# Substitutions in a nanobody against a Lacihabitans LytTR family regulator

The target, from a LytTR family transcriptional regulator of Lacihabitans: MALKNLHIIRNIELDPEDILMFESDVNYSLIWLQNGRKLTVAKTLKQISEIVKDAPFVRVNRQVMLNAFHVKCLGDNTNKQTVELNNGVKITFSRRRAADAQNYIQKYLIN

The starting nanobody (VHH): EVQLVESGGGVVQPGGSLRLSCVASRISSSLSYMAWYRQTPGNQRDWLATISSKGTTKYADSVKGRFTVSRDNAKNTVYLQMNSLRPEDTALYYCRDPVRDYWGQGTLVTVSS

Predicted complex (target, then binder):
């Protein structure tokens, strides 16, 4: 057995590799999928983090927990505190999380 | 808990090929992501390649086109096929589970005539 699917939404299995990130929206979280679909779940990022602890997700700010495997690059010419995902979305690290999150992401990010 | 054991290292001439294996044991759940690194004396370990549970791969620019990572989930094994080897590829090669942060003990590759 090679892959463990996730049960974040009742009666739906999700492959961790298909998830780009989780985004908090007040009392809900959005699940951003690689295929461009978004799902809504009534769970906090903290609750989701316990479900996905064996997959390469990392909290990068108050609103976003991203999949480190799907990071395209860290930073840009003018802002070293950002991360770009493979879909082109750019996320800013919170100042308190930046060092740990960047170190985590670097385990998966080279070229 | 998880044990990672590399094998397949040895001495090869420039231009030659080697295939490294990384066997994982004592696994209570699936191997998710696996990575290969190498290290020369006095230097940090350099990342080479990562493979996801589905077989999606990423490579360092220094090895793209020469090295190929693959996996056999039935055997809990990840492979590194190294072609067109150069003397600068001489190093101790490690596999790593980057999610759980486990390392193997390494296997030595020497490229010399």
């Amino acid at each position: 057995m090679a892959l463990k699917n996730l049960h974040i939404i009742r009666n739906i299995e999700l492959d961790p590799e298909d998830i780009l990130m989780f985004e908090s929206d007040v009392n809900y979280s959005l699940i951003w999928l690689q295929n461009g679909r978004k799902l809504t779940v009534a769970k906090t990022l903290k609750q989701i983090s316990e479900i996905v602890k064996d997959a390469p997700f990392v909290r990068v700010n108050r609103q976003v927990m991203l999949n480190a495997f799907h990071v395209k690059c860290l930073g840009d010419n003018t802002n070293k505190q950002t991360v770009e995902l493979n879909n082109g979305v750019k996320i800013t690290f919170s100042r308190r999380r930046a060092a740990d999150a960047q170190n985590y992401i670097q385990k998966y990010l080279i070229n | 808990e998880v044990q990672l054991v590399e094998s397949g290292g040895g001495v090869v001439q420039p231009g030659g090929s080697l295939r490294l294996s990384c066997v994982a044991s004592r696994i209570s759940s699936s191997l998710s992501y696996m990575a290969w690194y190498r290290q020369t004396p006095g230097n940090q370990r350099d990342w080479l390649a990562t493979i996801s549970s589905k077989g999606t791969t990423k490579y360092a620019d220094s090895v793209k086109g020469r090295f190929t990572v693959s996996r056999d989930n039935a055997k809990n094994t990840v492979y590194l096929q190294m072609n067109s080897l150069r003397p600068e590829d001489t190093a101790l090669y490690y596999c790593r589970d980057p999610v759980r942060d486990y390392w193997g003990q390494g296997t030595l590759v020497t490229v010399s005539s």

Numbering is sequential along each chain and follows no antibody scheme. In the starting complex, the binder's CDR2 loop faces the target's acidic Asp15, Glu17 and Asp18, along with Leu3 and Phe69. CDR1 meets the target's N-terminus, Pro56 and Phe69, while CDR3 lies against target residues Asp54 to Pro56 and the helical Lys107 and Tyr108. All structures and effects described here are computed predictions, untested by experiment.

Each mutant is made from, and compared with, the current lead, initially the starting nanobody. Substitutions are always in the binder.

## p.Tyr33Ile and p.Pro98Ala

Our model suggests that p.Tyr33Ile with p.Pro98Ala hinders recognition of the target. In the current lead, CDR1 Tyr33 rests on target Pro56 and Phe69, while CDR3 Pro98 touches target Tyr108 and makes a backbone hydrogen bond to Lys107. The mutant cannot be placed reliably. Smaller side chains may leave these surfaces uncovered, but neither substitution can be blamed alone.

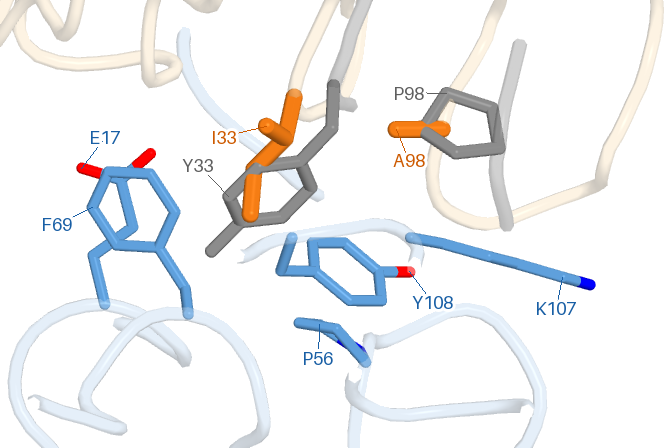
p.Tyr33Ile and p.Pro98Ala, with old side chains in gray, new ones in orange, and target residues including Pro56, Phe69 and Tyr108 in blue. These views use one predicted model apiece and draw its polar contacts as dashes; the text follows the consensus of the predictions, so the two can differ.

## p.Tyr33Glu and p.Ser53Ile

In summary, p.Tyr33Glu with p.Ser53Ile is a predicted setback. Binder Tyr33 covers target Pro56 and Phe69, and CDR2 Ser53 touches target Leu3; with both replaced, no dependable binding arrangement emerges. A carboxylate plausibly suits that nonpolar patch poorly, although the isoleucine may also contribute.

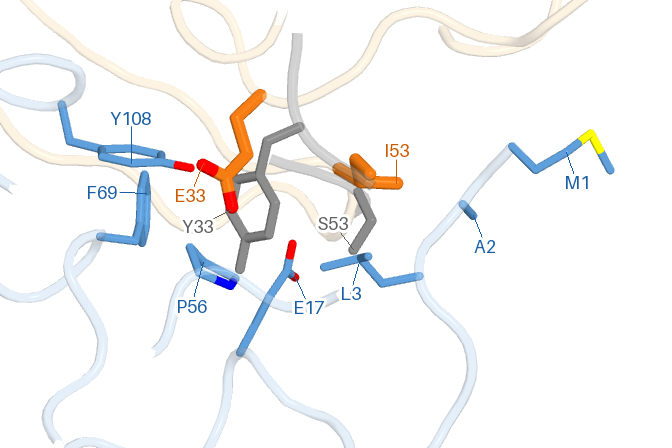
p.Tyr33Glu and p.Ser53Ile with target Leu3, Glu17, Pro56 and Phe69.

## p.Ser30Pro

No effect on affinity is expected from p.Ser30Pro. CDR1 Ser30 contacts target Met1 and hydrogen-bonds to the backbone of Ala2. Proline keeps only the Met1 contact, suggesting that the bond is dispensable or its loss is offset. The current lead is unchanged.

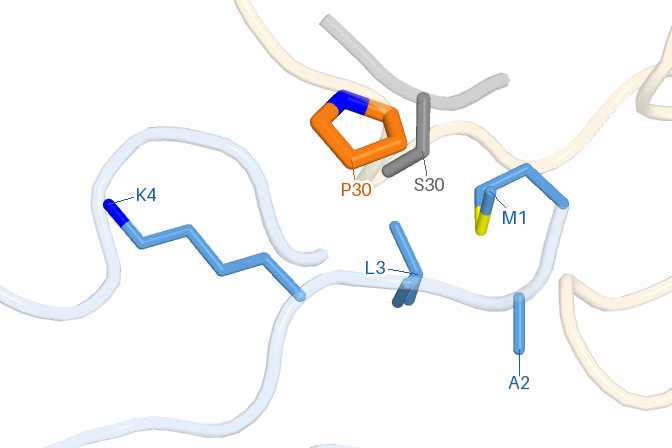
p.Ser30Pro beside target Met1, Ala2 and Leu3.

## p.Ser53Pro

The predicted consequence of p.Ser53Pro is strengthened binding. Serine and proline both lie against target Leu3, so the contacts do not explain the gain. Proline restricts backbone rotation and may hold CDR2 in a suitable shape. This mutant becomes the current lead.

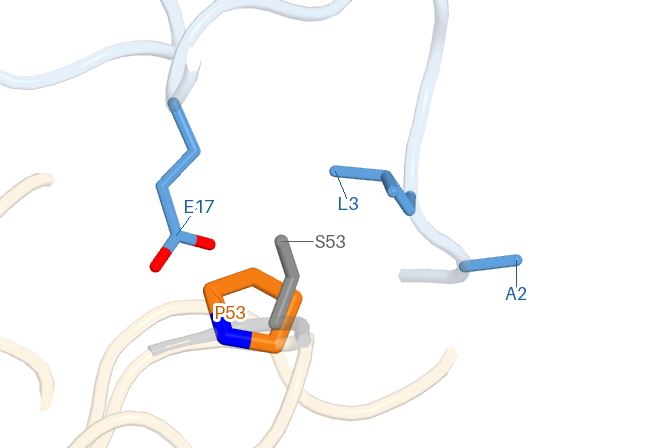
p.Ser53Pro with target Ala2, Leu3 and Glu17.

## p.Ser52Val

As a result of p.Ser52Val, predicted affinity decreases sharply. CDR2 Ser52 hydrogen-bonds to target Glu17 and sits against Phe69, whereas the mutant has no well-defined placement. Valine removes the hydroxyl and adds a branch, and either change could disturb a close polar fit.

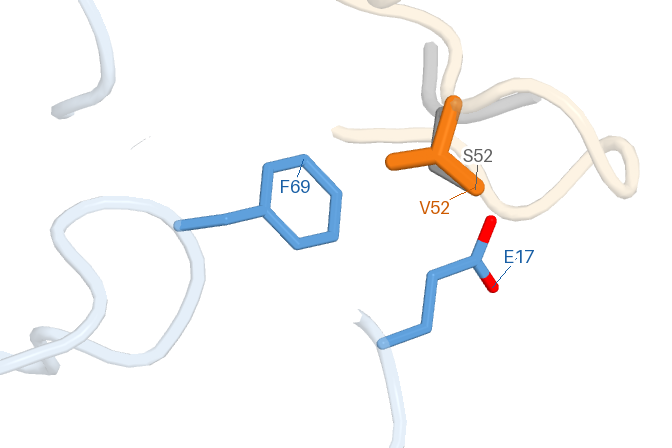
p.Ser52Val near target Glu17 and Phe69.

## p.Tyr33Trp

In the model, the p.Tyr33Trp mutant looks like a better binder than the current lead. Tryptophan keeps the contacts with target Pro56 and Phe69 and extends to Glu17 and Ala55. Elsewhere, binder Pro98 gains packing against target Lys107, and binder Lys58 loses its hydrogen bond to the target's Tyr108 backbone. The broader indole ring probably covers this largely nonpolar patch more fully. Trp33 is carried forward.

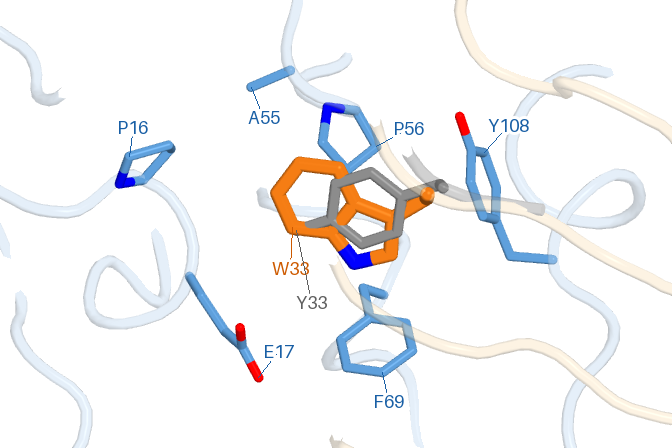
p.Tyr33Trp among target Glu17, Ala55, Pro56 and Phe69.

## p.Tyr59Ser and p.Pro98Glu

Our model suggests that p.Tyr59Ser with p.Pro98Glu impairs recognition. CDR2 position 59 only grazes the target's C-terminus with either residue. Binder Glu98 adds a backbone hydrogen bond to target Tyr108 but gives up packing against Lys107. Other contacts are gained and lost, the losses including the bond from binder Thr56 to target Glu17. These may outweigh the gains, though the substitutions cannot be separated.

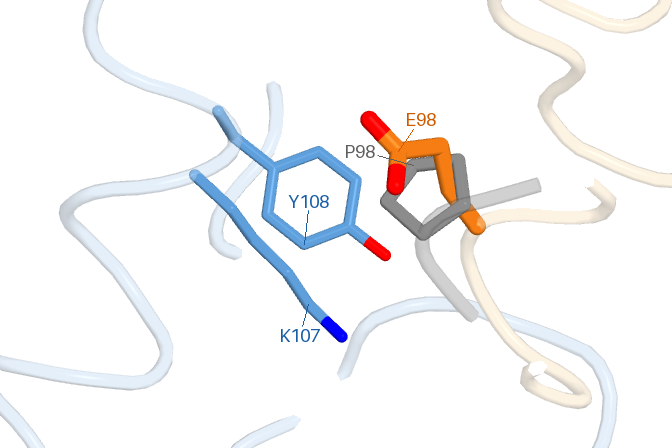
p.Pro98Glu beside target Lys107 and Tyr108.

## p.Ser52Trp

The p.Ser52Trp substitution amounts to a large predicted setback. The serine fits against target Glu17 and Phe69, but tryptophan yields no credible complex. Like valine, it is larger and lacks the hydroxyl, which suggests that this position needs a small hydrogen-bond donor.

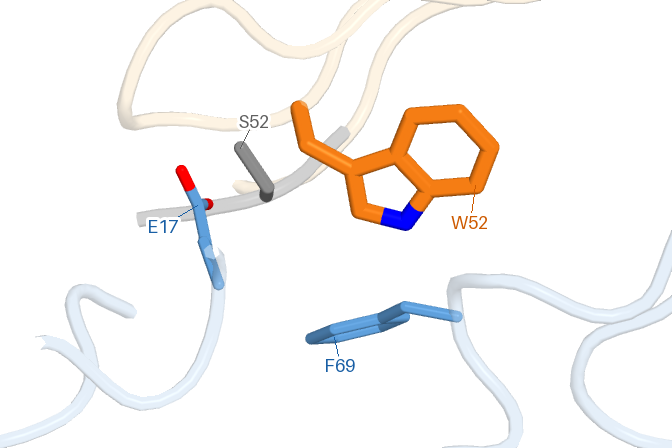
p.Ser52Trp near target Glu17 and Phe69.

## p.Pro53Lys and p.Val99Gln

The computed effect of p.Pro53Lys with p.Val99Gln on affinity is strongly detrimental. Binder Pro53 touches target Leu3, and CDR3 Val99 lies across target Asp54, Ala55 and Pro56. The mutant's position is too uncertain for new contacts to be read. Two compact nonpolar residues become flexible and polar, possibly costing both loop rigidity and packing.

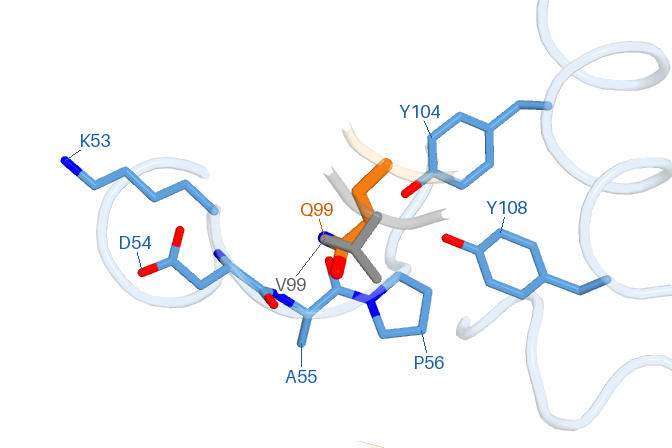
p.Val99Gln with target Asp54, Ala55, Pro56 and Tyr108.

## p.Trp33Leu

The modelled consequence of p.Trp33Leu is greatly weakened binding. The indole spans target Glu17, Ala55, Pro56 and Phe69, and with leucine the nanobody finds no reliable seat. Hydrophobicity alone seems insufficient here; a broad aromatic face is probably needed.

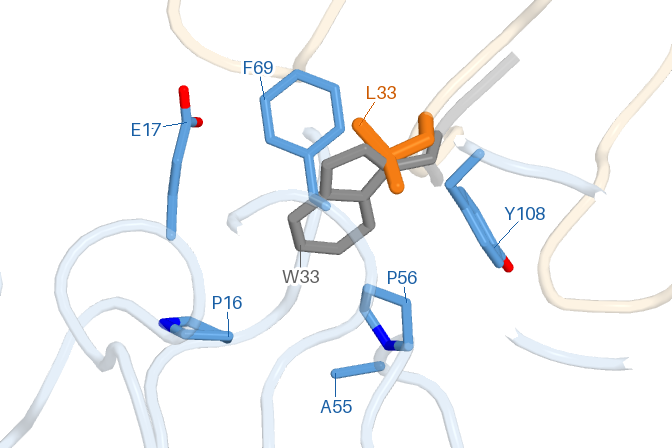
p.Trp33Leu among target Glu17, Ala55, Pro56 and Phe69.

## p.Lys54Arg

As a result of p.Lys54Arg, predicted affinity increases. CDR2 Lys54 forms salt bridges with target Asp15 and Asp18, and arginine keeps these while adding Glu17. Its wide guanidinium group is probably better able to engage several carboxylates at once. Framework Trp47 also gains contact with target Ile110. Arg54 joins the current lead.

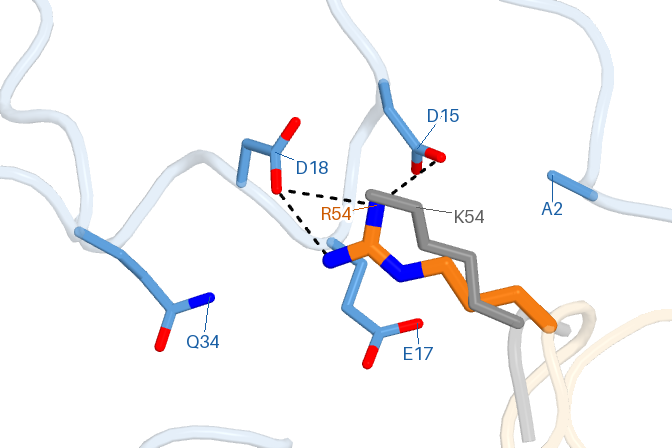
p.Lys54Arg facing target Asp15, Glu17 and Asp18.

## p.Ser30Pro and p.Pro98Leu

The mutant combining p.Ser30Pro and p.Pro98Leu is predicted to bind better than the current lead. Binder Ser30 now only brushes target Met1, Ala2 and Leu3, whereas proline settles against them. Binder Leu98 adds a backbone hydrogen bond to target Tyr108 and loses packing against Lys107, and some contacts elsewhere disappear. Pro30 alone is neutral in the starting nanobody, but the background has changed, so neither substitution can take sole credit. Both are kept.

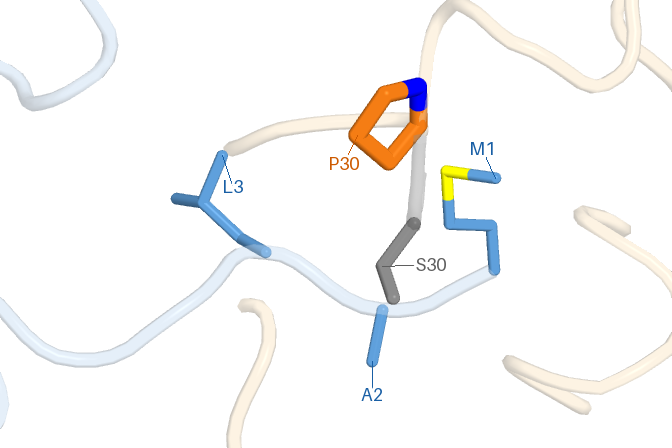
p.Ser30Pro beside target Met1, Ala2 and Leu3.

## p.Ser29Glu and p.Ser32Thr

Our model suggests that p.Ser29Glu with p.Ser32Thr enhances recognition. In CDR1, Ser32 scarcely reaches target Asp54, while threonine, with its extra methyl group, rests against it. Binder position 29 makes no persistent target contact in either form. The new packing may explain the gain, but an indirect effect of the glutamate cannot be excluded. Both are carried forward.

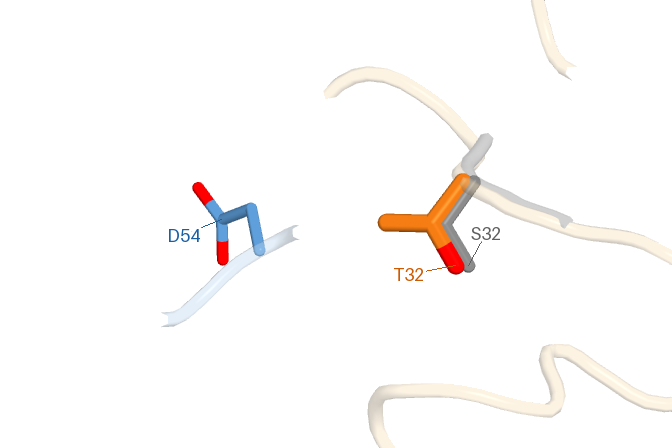
p.Ser32Thr next to target Asp54.

## p.Pro53Val and p.Thr56Ala

Taken together, p.Pro53Val and p.Thr56Ala are a major predicted setback. Binder Val53 still touches target Leu3. CDR2 Ala56 still touches target Phe69 but cannot make threonine's hydrogen bond to Glu17, and a new backbone bond from binder Arg54 to that glutamate apparently does not compensate. The missing hydroxyl, the loss of proline's constraint, or both may be responsible.

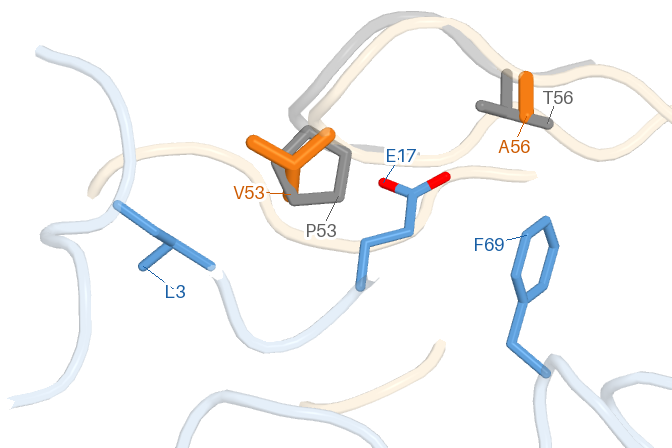
p.Thr56Ala and p.Pro53Val with target Leu3, Glu17 and Phe69.

## p.Trp33Tyr and p.Val99Gln

The expected effect of p.Trp33Tyr with p.Val99Gln on affinity is detrimental. Tyrosine loses the indole's contacts with target Pro16 and Ala55. Glutamine trades some of valine's packing for hydrogen bonds to target Tyr104, Tyr108 and the Asp54 backbone. Target Asp54 also loses its contact with binder Thr32 and its salt bridge with binder Arg100. The smaller ring could account for the decline, leaving glutamine's own effect uncertain.

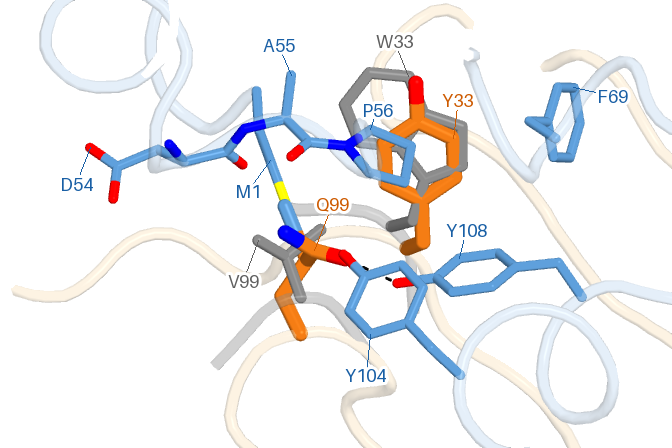
p.Trp33Tyr and p.Val99Gln with target Asp54, Pro56, Phe69, Tyr104 and Tyr108.

## p.Pro30Val

The predicted consequence of p.Pro30Val is preserved binding. Valine retains the contacts with target Met1 and Ala2 and adds Leu3, while other shifts include binder Thr32 slipping off target Asp54. The target's N-terminus appears to accept several small side chains. The current lead keeps proline.

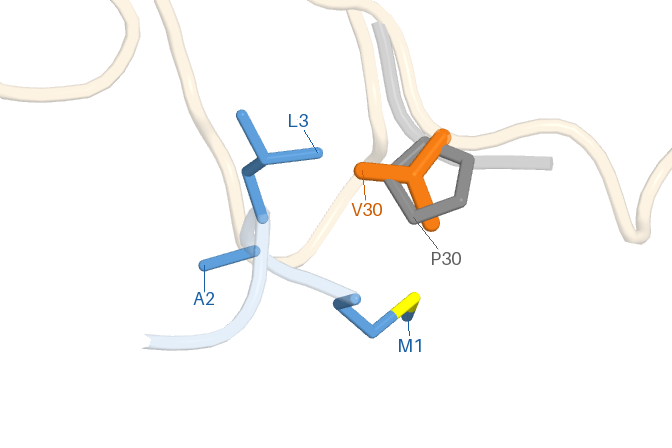
p.Pro30Val beside target Met1, Ala2 and Leu3.

## p.Val99Ala

As a result of p.Val99Ala, computed affinity falls steeply. Alanine still touches target Asp54 and gains a backbone hydrogen bond to Tyr108, but no longer reaches Ala55 or Pro56. Removing valine's methyl groups probably leaves a gap on the same nonpolar patch that binder Trp33 uses.

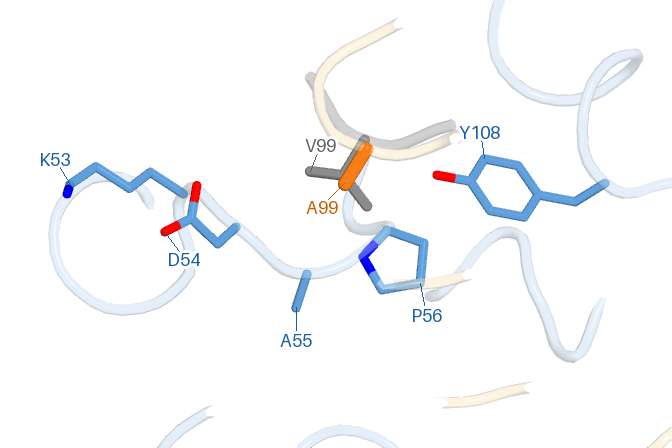
p.Val99Ala with target Asp54, Ala55, Pro56 and Tyr108.

## p.Trp33Tyr and p.Arg54Lys

The mutant carrying p.Trp33Tyr and p.Arg54Lys looks, in the model, like a far worse binder than the current lead. Tyrosine gives up target Pro16 and Ala55, and lysine loses the salt bridge to target Glu17 and the packing against Asp15. Each reverses a substitution that is favorable alone, so both probably contribute.

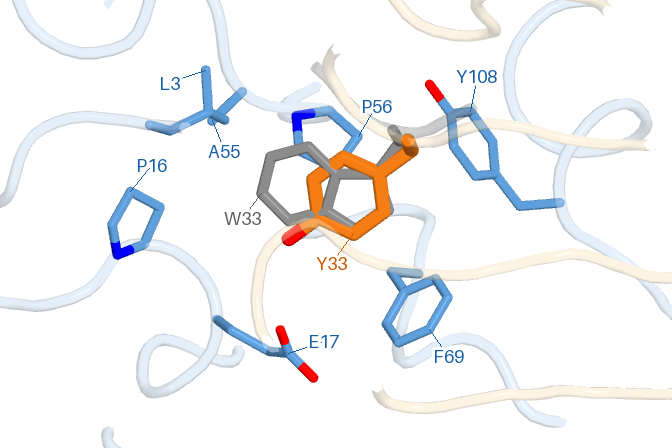
p.Trp33Tyr among target Pro16, Ala55, Pro56, Phe69 and Tyr108.

## p.Tyr59Lys

Our model suggests that p.Tyr59Lys does not affect recognition. Both side chains merely skim target Ile110, which probably explains why so different a residue is tolerated. Binder Lys58 regains a hydrogen bond to the target's Tyr108 backbone without evident benefit. The substitution is not retained.

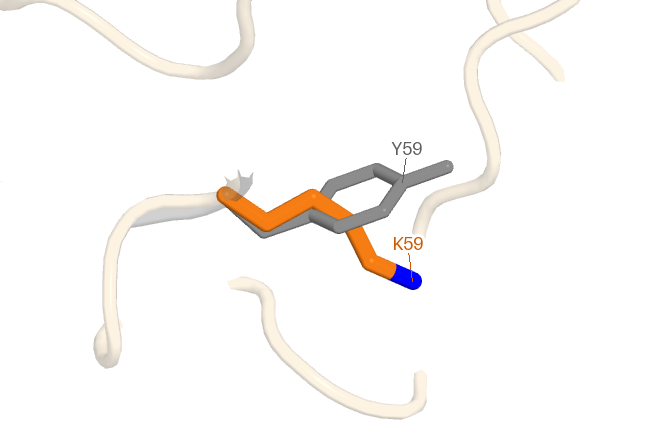
p.Tyr59Lys, with no target residue close enough to be drawn.

## The resulting design

The best design overall is: EVQLVESGGGVVQPGGSLRLSCVASRISEPLTWMAWYRQTPGNQRDWLATISPRGTTKYADSVKGRFTVSRDNAKNTVYLQMNSLRPEDTALYYCRDLVRDYWGQGTLVTVSS

It carries p.Ser29Glu, p.Ser30Pro, p.Ser32Thr, p.Tyr33Trp, p.Ser53Pro, p.Lys54Arg and p.Pro98Leu. Its interface is modelled with confidence, and it is predicted to bind far better than the starting nanobody.

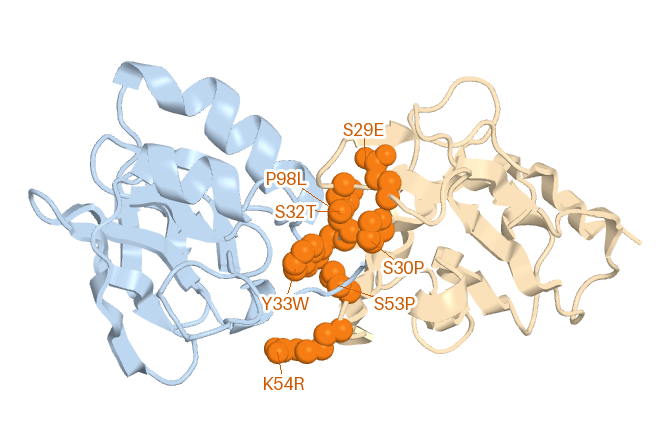
The whole final complex, with the target in pale blue, the binder in pale orange and side chains that differ from the start as orange spheres.

## What the target asks of a binder

The predictions favor full coverage of the nonpolar surface formed by target Ala55, Pro56 and Phe69. Binder position 33 does best with a large aromatic residue, tryptophan ahead of tyrosine, and position 99 with the nonpolar bulk of valine. Opposite the target's acidic Asp15, Glu17 and Asp18, they favor arginine at binder position 54 and small hydroxyl residues at 52 and, less certainly, 56. Proline at 53 is also preferred, perhaps because it stiffens this loop.

Binder Glu29 with Thr32, and Pro30 with Leu98, are supported only as pairs, and positions 30 and 59 tolerate some variation. The predictions argue against valine or tryptophan at 52, a nonaromatic residue at 33 and alanine at 99. They also disfavor both combinations that remove Pro53, and give no reason to expect that extra hydrogen bonds will repay lost packing on the nonpolar patch.